Substitutions in a nanobody against a methyltransferase family protein: worked problems

The target is a methyltransferase family protein from Paraburkholderia; the sequence shown may be one domain of it.

Target sequence, numbered from its first residue: MSTDKHWEKWGKTSPYYGVVSWPEFKEPELSTDAKQQFFEGGELYVSGMFNAIHRHLNPEFRADWAADFGCGVGRLIMPLSRRVKSAVGIDVSPSMLEEAARNVTREGIRNVEFVLSNDALTDLHGMFDLINSYIVFQHIPVERGMKLAEALLSHLSPGGIAVLHFTYDCNATRLTHTISWTRDHFAPAHWLANLARGRPMLEPTMQMNAYNVNRLLGLFRRCGIEKLHAEFTDHGAHGIQFFLLKAGAAQ

Starting nanobody, numbered sequentially from its first residue: EVQLVESGGGTVQPGGSLRLSCEVSGTGFILLRFGWDRQAPGKQRELVATIYRNGFTSYADSVKGRFAISRDKDKNTVYLEMNNLKPEDTAVYYCDVIYLSDPKKRSPLSWGQGTQVTVSS

In silico complex, binder last:
Amino acid sequence: MSTDKHWEKWGKTSPYYGVVSWPEFKEPELSTDAKQQFFEGGELYVSGMFNAIHRHLNPEFRADWAADFGCGVGRLIMPLSRRVKSAVGIDVSPSMLEEAARNVTREGIRNVEFVLSNDALTDLHGMFDLINSYIVFQHIPVERGMKLAEALLSHLSPGGIAVLHFTYDCNATRLTHTISWTRDHFAPAHWLANLARGRPMLEPTMQMNAYNVNRLLGLFRRCGIEKLHAEFTDHGAHGIQFFLLKAGAAQ
Amino acid sequence: EVQLVESGGGTVQPGGSLRLSCEVSGTGFILLRFGWDRQAPGKQRELVATIYRNGFTSYADSVKGRFAISRDKDKNTVYLEMNNLKPEDTAVYYCDVIYLSDPKKRSPLSWGQGTQVTVSS
């Protein structure tokens, strides 16, 4: 079953739940407080991302042109847009992009555009100083995801930085591991245990794909990445976030 | 560099309609995204409508259902159809664009000079 079909289903019915699987985001009509909390989390991520870049790769890094692959309803592209001259949101779901467009307009954000994703990113134009993708590749079959990561990195400017998140291991009992992590890290963990009796959260509508790290490193080197910083993440699976510095132009 | 020229403003009574136009001229560019903003006296600029290259549109809550943005690809022109106009819609209306001047160079926002819309009883 196509990952694009599953994401479009969530975009049409529960766009916020498809991005963050908390119960309060499952309803098509979110309260103002739930939306605010959701977007405040995006601001924290973007701040942390720039702090990590400055600390580990380039303390003077600045980006004029940014892209967010798998932007969903715009949770991360909106805080990104406030730090750059122009940002591009990329997603496979037209319904997610429509909601993202509503969100950026509501916030008066003018420097964002949106692109529908395909396997070759043929509608993505220009080069970017910063490319972000967070909790996206784990929902993409590995061979397709490797091609998409390569296509994204081909749009990375010399001296640019890509921040790409992957899942590297989900071979422990997938069901037990996902349930345990969810209970440990989400406030409604007890209601998730109750839902497990009905099992809507255990169904593979959001497939989890583990990537081979050696293959990723090979891909990054072929794409001209010269420095790497990595951080583990624990968001329902064994995750890793790569901060990738592309070799600069000549001296 | 692109140039943006707004037209179609004027004075109408409440409940009236206007069609604003924004013509984009210049050479060697790819248009990415268009927006319409407005600024009433003493207020901050408000983004009221957006059309993206993929055809998606979005609107501020204050104009949703009354305004419609559209694009004529053959003429490099963007329109704002404004219906059921209210005194609160009185403002200078500006169009803006994001574009590529070559395959590797993005421009930030470019702005037009604006066109006045006045809704008066």
């Amino acid at each position: 079953m196509s990952t694009d079909k599953h994401w479009e289903k969530w975009g049409k019915t529960s766009p916020y739940y498809g991005v963050v699987s908390w119960p309060e985001f499952k309803e098509p009509e979110l309260s103002t407080d739930a939306k605010q909390q959701f977007f405040e989390g995006g601001e924290l991520y973007v701040s942390g991302m720039f702090n990590a870049i400055h600390r580990h790769l380039n303390p003077e890094f600045r980006a004029d042109w940014a892209a967010d692959f798998g932007c969903g309803v715009g949770r991360l592209i909106m805080p990104l847009s406030r730090r750059v001259k122009s940002a591009v949101g990329i997603d496979v779901s037209p319904s997610m992009l429509e909601e993202a467009a509503r969100n950026v307009t509501r916030e008066g954000i003018r420097n964002v555009e949106f692109v529908l994703s395909n396997d070759a990113l043929t509608d993505l134009h220009g080069m970017f100083d910063l490319i972000n993708s967070y909790i996206v590749f784990q929902h993409i079959p590995v061979e397709r995801g490797m091609k998409l990561a390569e296509a994204l990195l081909s749009h990375l400017s010399p001296g640019g930085i890509a921040v790409l998140h992957f899942t590297y291991d989900c071979n422990a009992t997938r069901l037990t591991h996902t349930i345990s992590w969810t209970r440990d890290h989400f406030a409604p963990a007890h209601w998730l245990a109750n839902l497990a009796r009905g099992r809507p959260m255990l169904e593979p509508t959001m497939q989890m794909n583990a990537y081979n790290v050696n293959r990723l490193l090979g891909l990054f080197r072929r794409c001209g990445i010269e420095k790497l910083h990595a951080e583990f993440t624990d968001h329902g699976a064994h995750g890793i976030q790569f901060f990738l510095l592309k070799a600069g132009a000549a001296q | 560099e692109v140039q943006l020229v707004e037209s179609g403003g004027g004075t109408v009574q409440p409940g009236g309609s206007l069609r604003l136009s924004c013509e984009v001229s210049g050479t060697g560019f790819i248009l990415l995204r268009f927006g319409w903003d407005r600024q009433a006296p003493g207020k901050q600029r408000e983004l009221v409508a957006t059309i993206y290259r993929n055809g998606f549109t979005s609107y501020a809550d204050s104009v949703k259902g009354r305004f419609a943005i559209s694009r004529d690809k053959d003429k490099n022109t963007v329109y704002l159809e404004m219906n059921n106009l209210k005194p609160e819609d009185t403002a200078v209306y500006y169009c803006d664009v994001i574009y590529l001047s070559d395959p590797k160079k993005r421009s930030p926002l470019s702005w037009g000079q604006g066109t006045q819309v006045t809704v008066s009883s």

Every structure and every change in binding described here is computed; none has been measured in a laboratory.

Problem: The starting nanobody is the first reference. A variant carries two substitutions, R53→A in CDR2 and P108→R in CDR3. In the reference, the binder's R53 makes only marginal contact with the target's H125, and its P108 only grazes the target's W65 and K85. Weaker or stronger: the binder with R53→A and P108→R?

Solution: Much weaker, by prediction. The model gives no trustworthy placement for this variant, so its new contacts cannot be read. One possible factor is charge, since R108 would bring a positive group towards the target's K85. The substitutions come together, so neither can be blamed alone. The reference stays as it is.

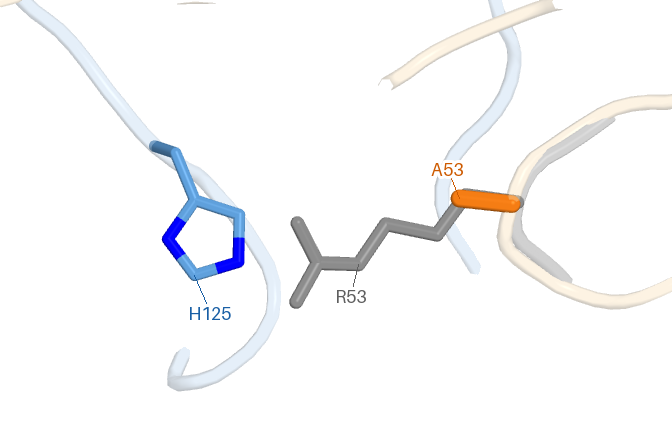
Close-up of R53→A laid onto the earlier design's pose, with the old side chain in gray, the new one in orange and the target's H125 in blue. These views use one predicted model apiece and draw its polar contacts as dashes; some don't hold up in repeat predictions, and the text doesn't count them.

Problem: L109 sits late in the binder's CDR3, where it packs against the target's R110. The next variant has one substitution, L109→F. With respect to the target, is it predicted to bind more tightly than the reference?

Solution: No; predicted binding is far weaker. The model does not settle on a reliable pose, so there are no new contacts to compare. Phenylalanine is bulkier than leucine, and the likely reason is that the space beside R110 does not readily take the larger ring. The reference keeps L109.

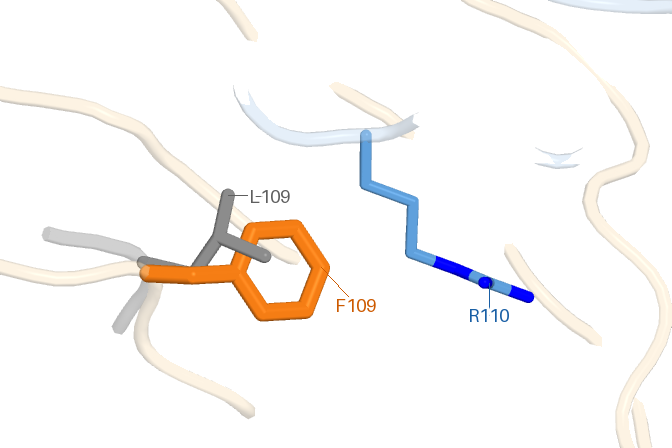
Close-up of L109→F, with the target's R110 drawn.

Problem: L32, in the binder's CDR1, rests against the target's E113. The substitution is L32→Y, which swaps an aliphatic side chain for an aromatic one with a hydroxyl. How does this variant stack up against the reference on predicted binding?

Solution: Behind it, by a plain margin. Y32 still packs against the target's E113, but two contacts elsewhere disappear from the model: a hydrogen bond from the backbone of the binder's R45 to the target's R110, and a salt bridge between the binder's R106 and the target's E113. Those losses probably outweigh anything the ring adds. L32 remains in the reference.

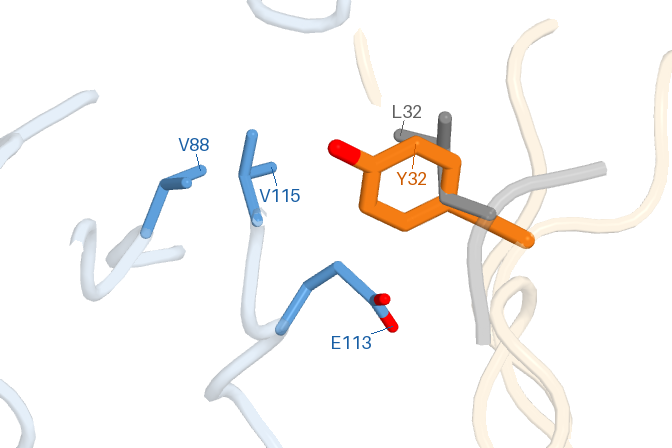
Close-up of L32→Y, with the target's V88, E113 and V115 drawn.

Problem: Two CDR2 residues change at once, Y52→L and S58→N. In the reference, the binder's Y52 packs on the target's A101, E113 and F114, while its S58 packs on A101 and hydrogen-bonds to T105. In a hypothetical where the reference acquires both substitutions, which direction would binding move?

Solution: Downward, and by a large step, according to the prediction. No dependable pose emerges, so the fate of the individual contacts is unknown. Leucine lacks the aromatic ring that tyrosine offers the target's F114, which may matter here, but the pair does not show how much each substitution contributes. The reference is unchanged.

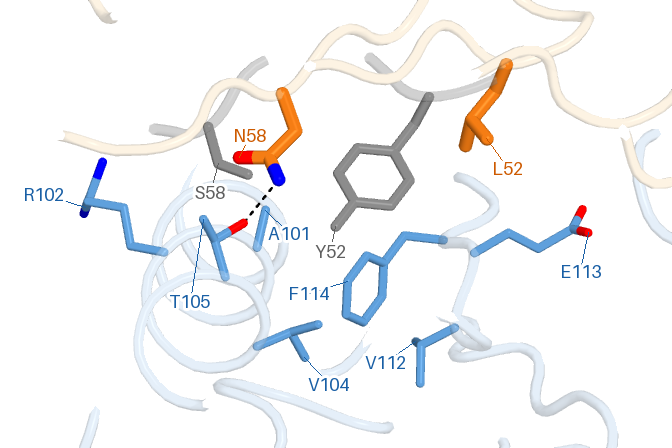
Close-up of Y52→L and S58→N, with the target's A101, R102, V104, T105, V112, E113 and F114 drawn.

Problem: R33, in CDR1, packs against the target's R110 and its side chain hydrogen-bonds to that residue's backbone. The substitution R33→Q keeps a polar side chain but makes it shorter and removes the charge. Is predicted binding to the target enhanced in this variant?

Solution: No, it is strongly diminished. The modelled complex is too uncertain to say what Q33 touches. Glutamine can still form hydrogen bonds, so polarity alone does not seem to be enough; the length or charge of arginine is probably needed as well. R33 stays in the reference.

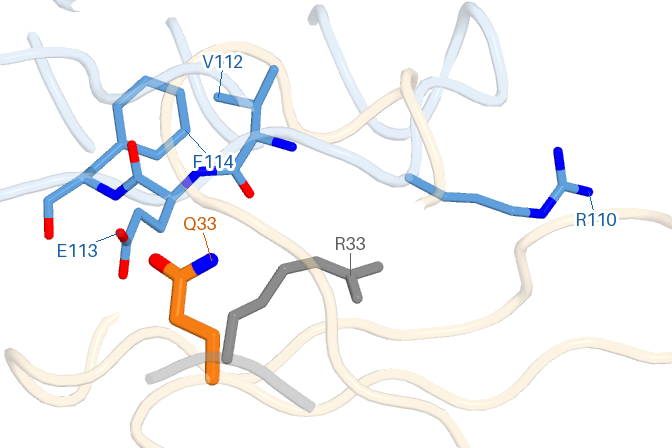
Close-up of R33→Q laid onto the earlier design's pose, with the target's R110, V112, E113 and F114 drawn.

Problem: This variant combines R33→N in CDR1 with S58→R in CDR2. The binder's R33 has the contacts with the target's R110 just described, and its S58 packs on the target's A101 and hydrogen-bonds to T105. Should this pair be prioritized when choosing which binders to make?

Solution: No, deprioritize it; predicted binding falls a long way. Again the model offers no pose firm enough to read. Asparagine is much shorter than arginine, and R58 is much larger than serine and brings positive charge near the target's R102. Either could plausibly hurt, and this variant cannot separate them. Neither substitution is carried forward.

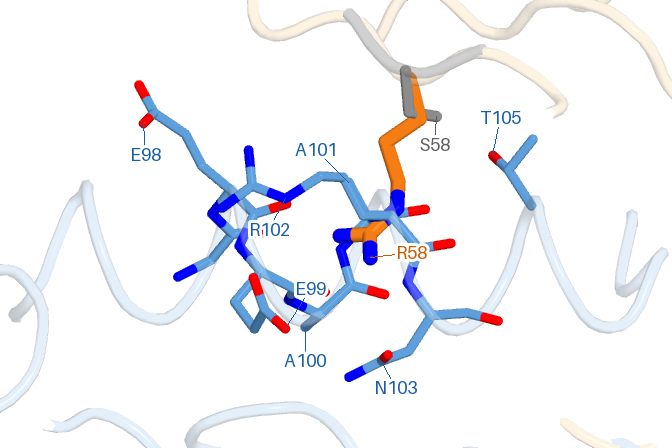
Close-up of S58→R laid onto the earlier design's pose, with the target's L97, E98, E99, A100, A101, R102, N103 and T105 drawn.

Problem: Position 33 changes again, this time through R33→W alone. The arginine being replaced packs on the target's R110 and hydrogen-bonds to its backbone; tryptophan is large and aromatic, with no charge. Weaker or stronger: the binder with R33→W?

Solution: Much weaker, the prediction says. The variant's placement on the target is unresolved, so no contact can be assigned to W33. Bulk evidently does not replace what arginine supplies, which is probably its combination of reach, charge and hydrogen bonding. The reference keeps its arginine.

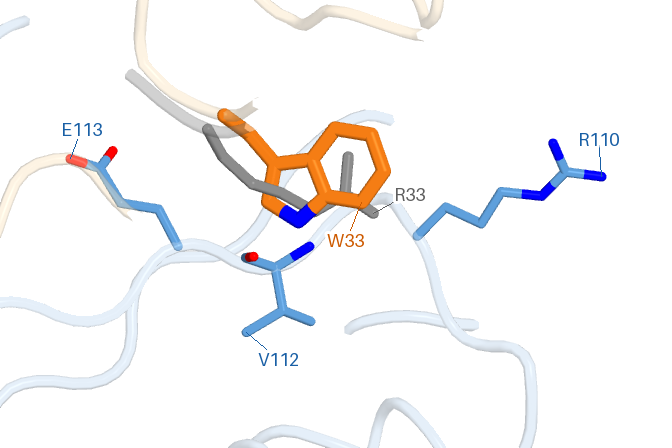
Close-up of R33→W, with the target's R110, V112 and E113 drawn.

Problem: Back in CDR1, the substitution is L32→N. The binder's L32 packs on the target's E113, and asparagine would put a small polar group beside that acid. With respect to the target, is the variant predicted to bind more tightly than the reference?

Solution: No; binding is predicted to be weaker, by a plain margin. Yet the contacts look richer: N32 packs on the target's E113 and hydrogen-bonds to it, and the binder's R53 gains a hydrogen bond to the target's H125. The listed contacts do not explain the fall. L32 stays.

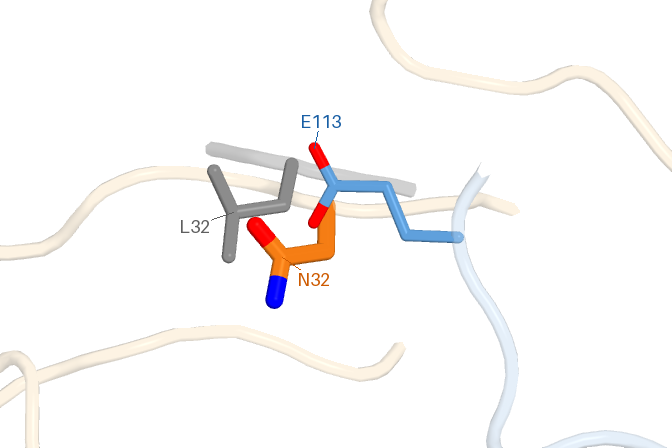
Close-up of L32→N, with the target's E113 drawn.

Problem: F56, in CDR2, packs against the target's P94, L97 and E98. The substitution F56→I trades the aromatic ring for a smaller, branched aliphatic side chain. How does this variant stack up against the reference on predicted binding?

Solution: Ahead of it, plainly. I56 keeps the target's L97 and E98 but gives up P94, and the binder's L100 loses its packing on H125. In return, the binder's R53 hydrogen-bonds to H125, and its N54 to the backbone of F114. The smaller side chain may let neighbouring CDR2 residues engage better. This variant becomes the reference.

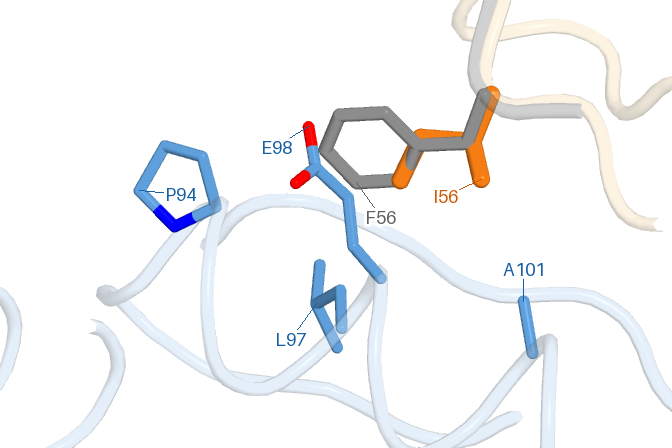
Close-up of F56→I, with the target's P94, L97, E98 and A101 drawn.

Problem: With I56 now in place, the next variant adds Y52→I, also in CDR2. The binder's Y52 packs on the target's A101, E113 and F114. In a hypothetical where the reference acquires Y52→I, which direction would binding move?

Solution: Sharply downward, most likely. The prediction yields no pose worth interpreting in detail. Here the substitution stands alone, so replacing this tyrosine with an aliphatic residue is enough for a large predicted loss. The missing aromatic ring, which the target's F114 would otherwise meet, is a likely reason. Y52 is retained.

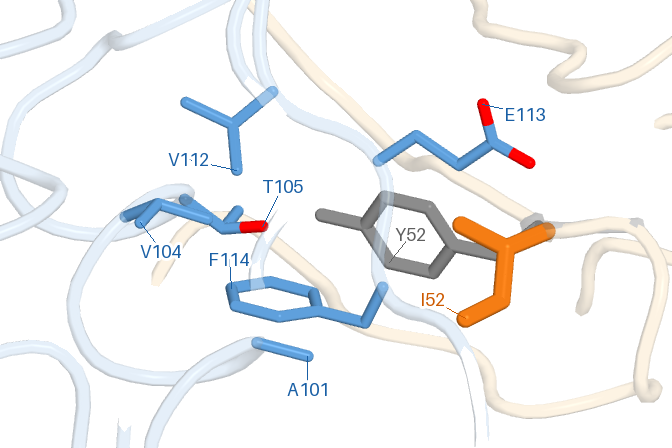
Close-up of Y52→I, with the target's A101, V104, T105, V112, E113 and F114 drawn.

Problem: Two substitutions to alanine arrive together, S58→A in CDR2 and K105→A in CDR3. The binder's S58 packs on the target's A101 and hydrogen-bonds to both the backbone of A101 and T105. Its K105 has no steady contact with the target. Is predicted binding enhanced by this variant?

Solution: Yes, plainly enhanced. A58 gives up the hydrogen bonds but packs on the target's A101 and T105, while A105 still touches nothing steadily. The binder's T50 gains a hydrogen bond to the target's T105, and its L100 packs on H125 again. A small nonpolar side chain probably suits the surface at A101, though the pair leaves the credit unassigned. Both alanines enter the reference.

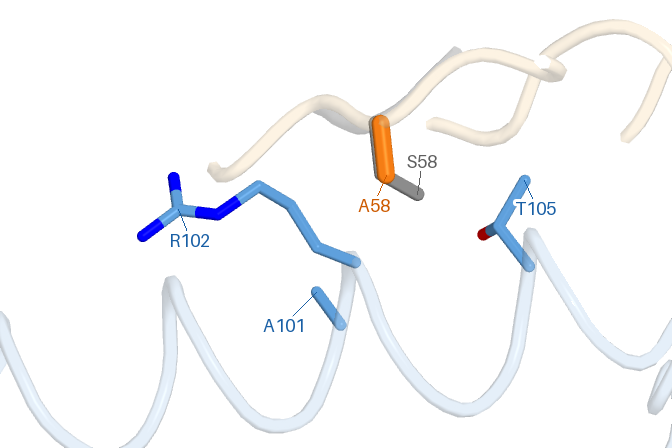
Close-up of S58→A, with the target's A101, R102 and T105 drawn.

Problem: Two CDR3 leucines change, L100→T and L109→Y. In the reference, the binder's L100 packs on the target's H125 and its L109 on the target's R110. Should this variant be prioritized when choosing which binders to make?

Solution: No, deprioritize it; predicted binding falls by a plain margin. T100 hardly reaches the target's H125, while Y109 still packs on R110. There are gains as well: the binder's I98 packs on V112, and the backbone of its R106 hydrogen-bonds to W65. Threonine's smaller, more polar side chain may account for the lost packing, but the two effects cannot be separated. Both leucines stay.

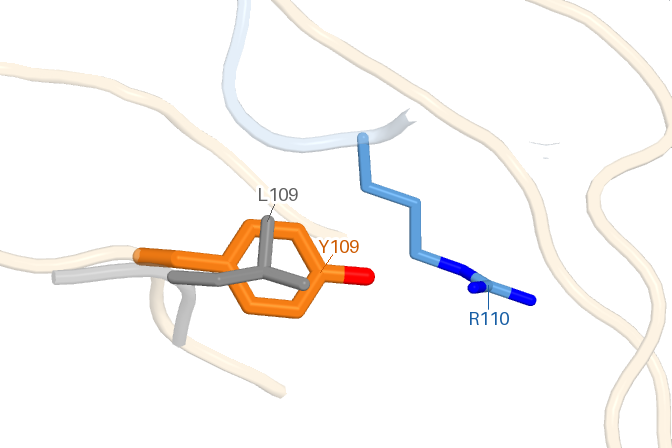
Close-up of L109→Y, with the target's R110 drawn.

Problem: I98, in CDR3, packs on the target's N111. The substitution I98→L keeps the size and the greasy character and changes only the shape. Weaker or stronger: the binder with I98→L?

Solution: Stronger, by a plain predicted margin. L98 packs on the target's N111 and also on V112, and in CDR1 the binder's I30 now packs on H125. Leucine's different shape probably lets it meet the nonpolar V112 while holding its earlier contact. L98 joins the reference.

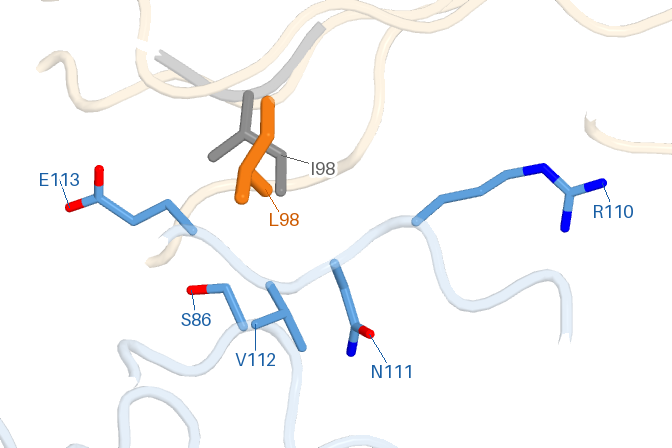
Close-up of I98→L, with the target's S86, R110, N111, V112 and E113 drawn.

Problem: K104, in CDR3, has no steady contact with the target in the current reference. The substitution K104→N shortens the side chain and removes its charge. With respect to the target, is this variant predicted to bind more tightly than the reference?

Solution: No, predicted binding is essentially unchanged. N104 does pack on the target's M127, but that contact brings no visible benefit. A polar side chain against a largely nonpolar one is probably a weak partnership. The substitution is not carried forward.

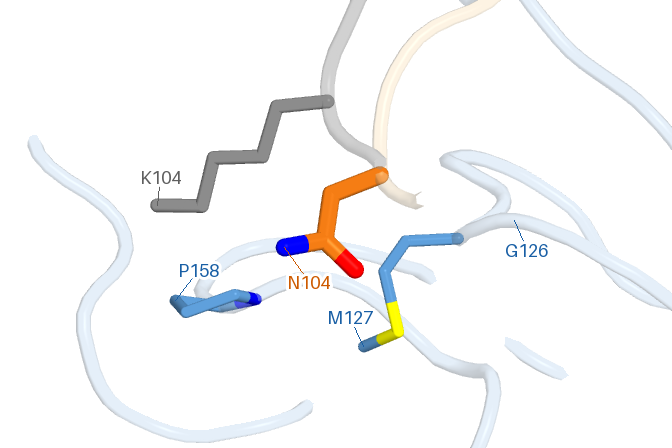
Close-up of K104→N, with the target's G126, M127 and P158 drawn.

Problem: Y59, at the end of CDR2, only brushes the target's T105. The substitution Y59→R exchanges an aromatic side chain for a long, positively charged one. How does the variant stack up against the reference on predicted binding?

Solution: Roughly level. R59 also does no more than skim the target's T105. With so little contact before or after, the side chain here probably has little say in binding. The reference keeps Y59.

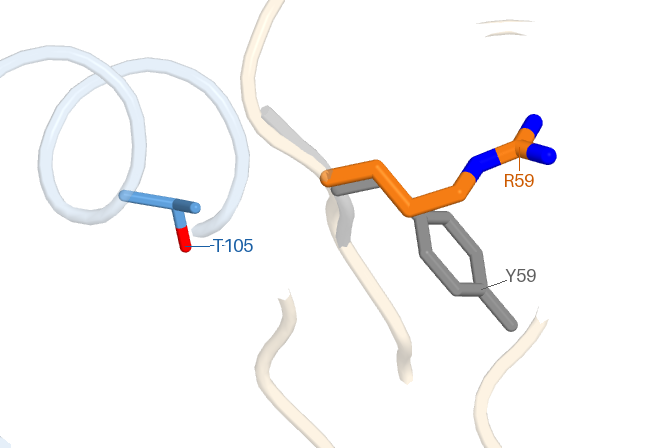
Close-up of Y59→R, with the target's T105 drawn.

Problem: The next variant pairs L32→R in CDR1 with R106→P in CDR3. The binder's L32 packs on the target's E113, and its R106 packs on the target's W65. In a hypothetical where the reference acquires both, which direction would binding move?

Solution: Upward, most likely, and by a plain margin. R32 packs on the target's E113, forms a salt bridge with it and hydrogen-bonds to S86. P106 packs on D64, W65 and S86, and the binder's A58 now also packs on R102. Placing a positive charge against E113 is a plausible reason, but the effect of P106 is not isolated. Both substitutions are carried forward.

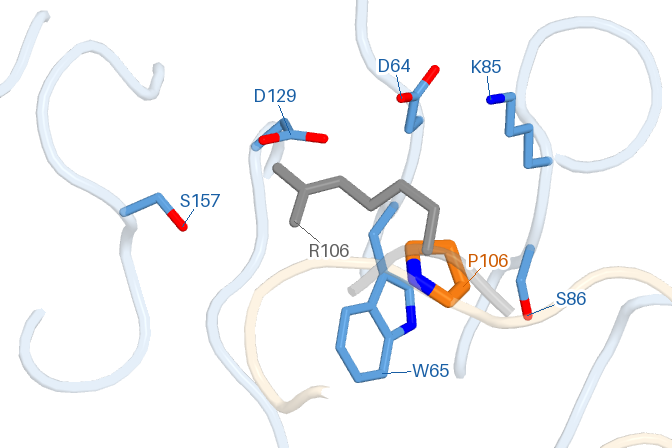
Close-up of R106→P, with the target's D64, W65, K85, S86, D129 and S157 drawn.

This last reference is the best design overall, and its predicted binding is far better than that of the starting nanobody. It differs from the start by L32→R, F56→I, S58→A, I98→L, K105→A and R106→P.

Sequence of the best design: EVQLVESGGGTVQPGGSLRLSCEVSGTGFILRRFGWDRQAPGKQRELVATIYRNGITAYADSVKGRFAISRDKDKNTVYLEMNNLKPEDTAVYYCDVLYLSDPKAPSPLSWGQGTQVTVSS

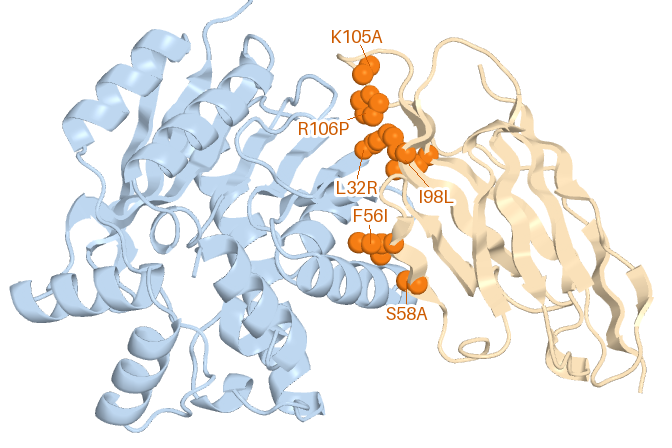
The whole complex of the best design, with the target in pale blue, the binder in pale orange and the side chains that differ from the start shown as orange spheres.

What does this target want from a binder? The predictions favor an arginine at position 33, reaching the backbone of the target's R110. Glutamine and tryptophan each bring a large predicted loss there, and asparagine does no better in a pair. They also favor tyrosine at 52, against the target's A101, E113 and F114; isoleucine alone costs a great deal, and leucine fails alongside a second change.

Around these two, the target's nonpolar patches call for modest, greasy side chains: isoleucine rather than phenylalanine at 56, and leucine rather than isoleucine at 98. Leucine is the safer choice at 109, where phenylalanine alone is costly and tyrosine falls in a pair. Leucine at 100 is favored only tentatively, since threonine is tried only in that same pair. Position 58 seems to want something small. Alanine rises together with K105→A, while asparagine and arginine appear only in pairs that fall.

The target's E113 appears to welcome positive charge. At 32, tyrosine and asparagine each weaken predicted binding, and arginine improves it, though only in company with P106. The binder's D37 forms a salt bridge with the target's R110 in the best design and looks worth keeping, although no variant tests it.

The predictions advise against removing R33 or Y52, and against adding bulk at 109. They give little reason to spend effort on 59 or 104, where the substitutions tried leave binding flat. A new contact is also no guarantee of a gain: N32 adds hydrogen bonds and still falls behind.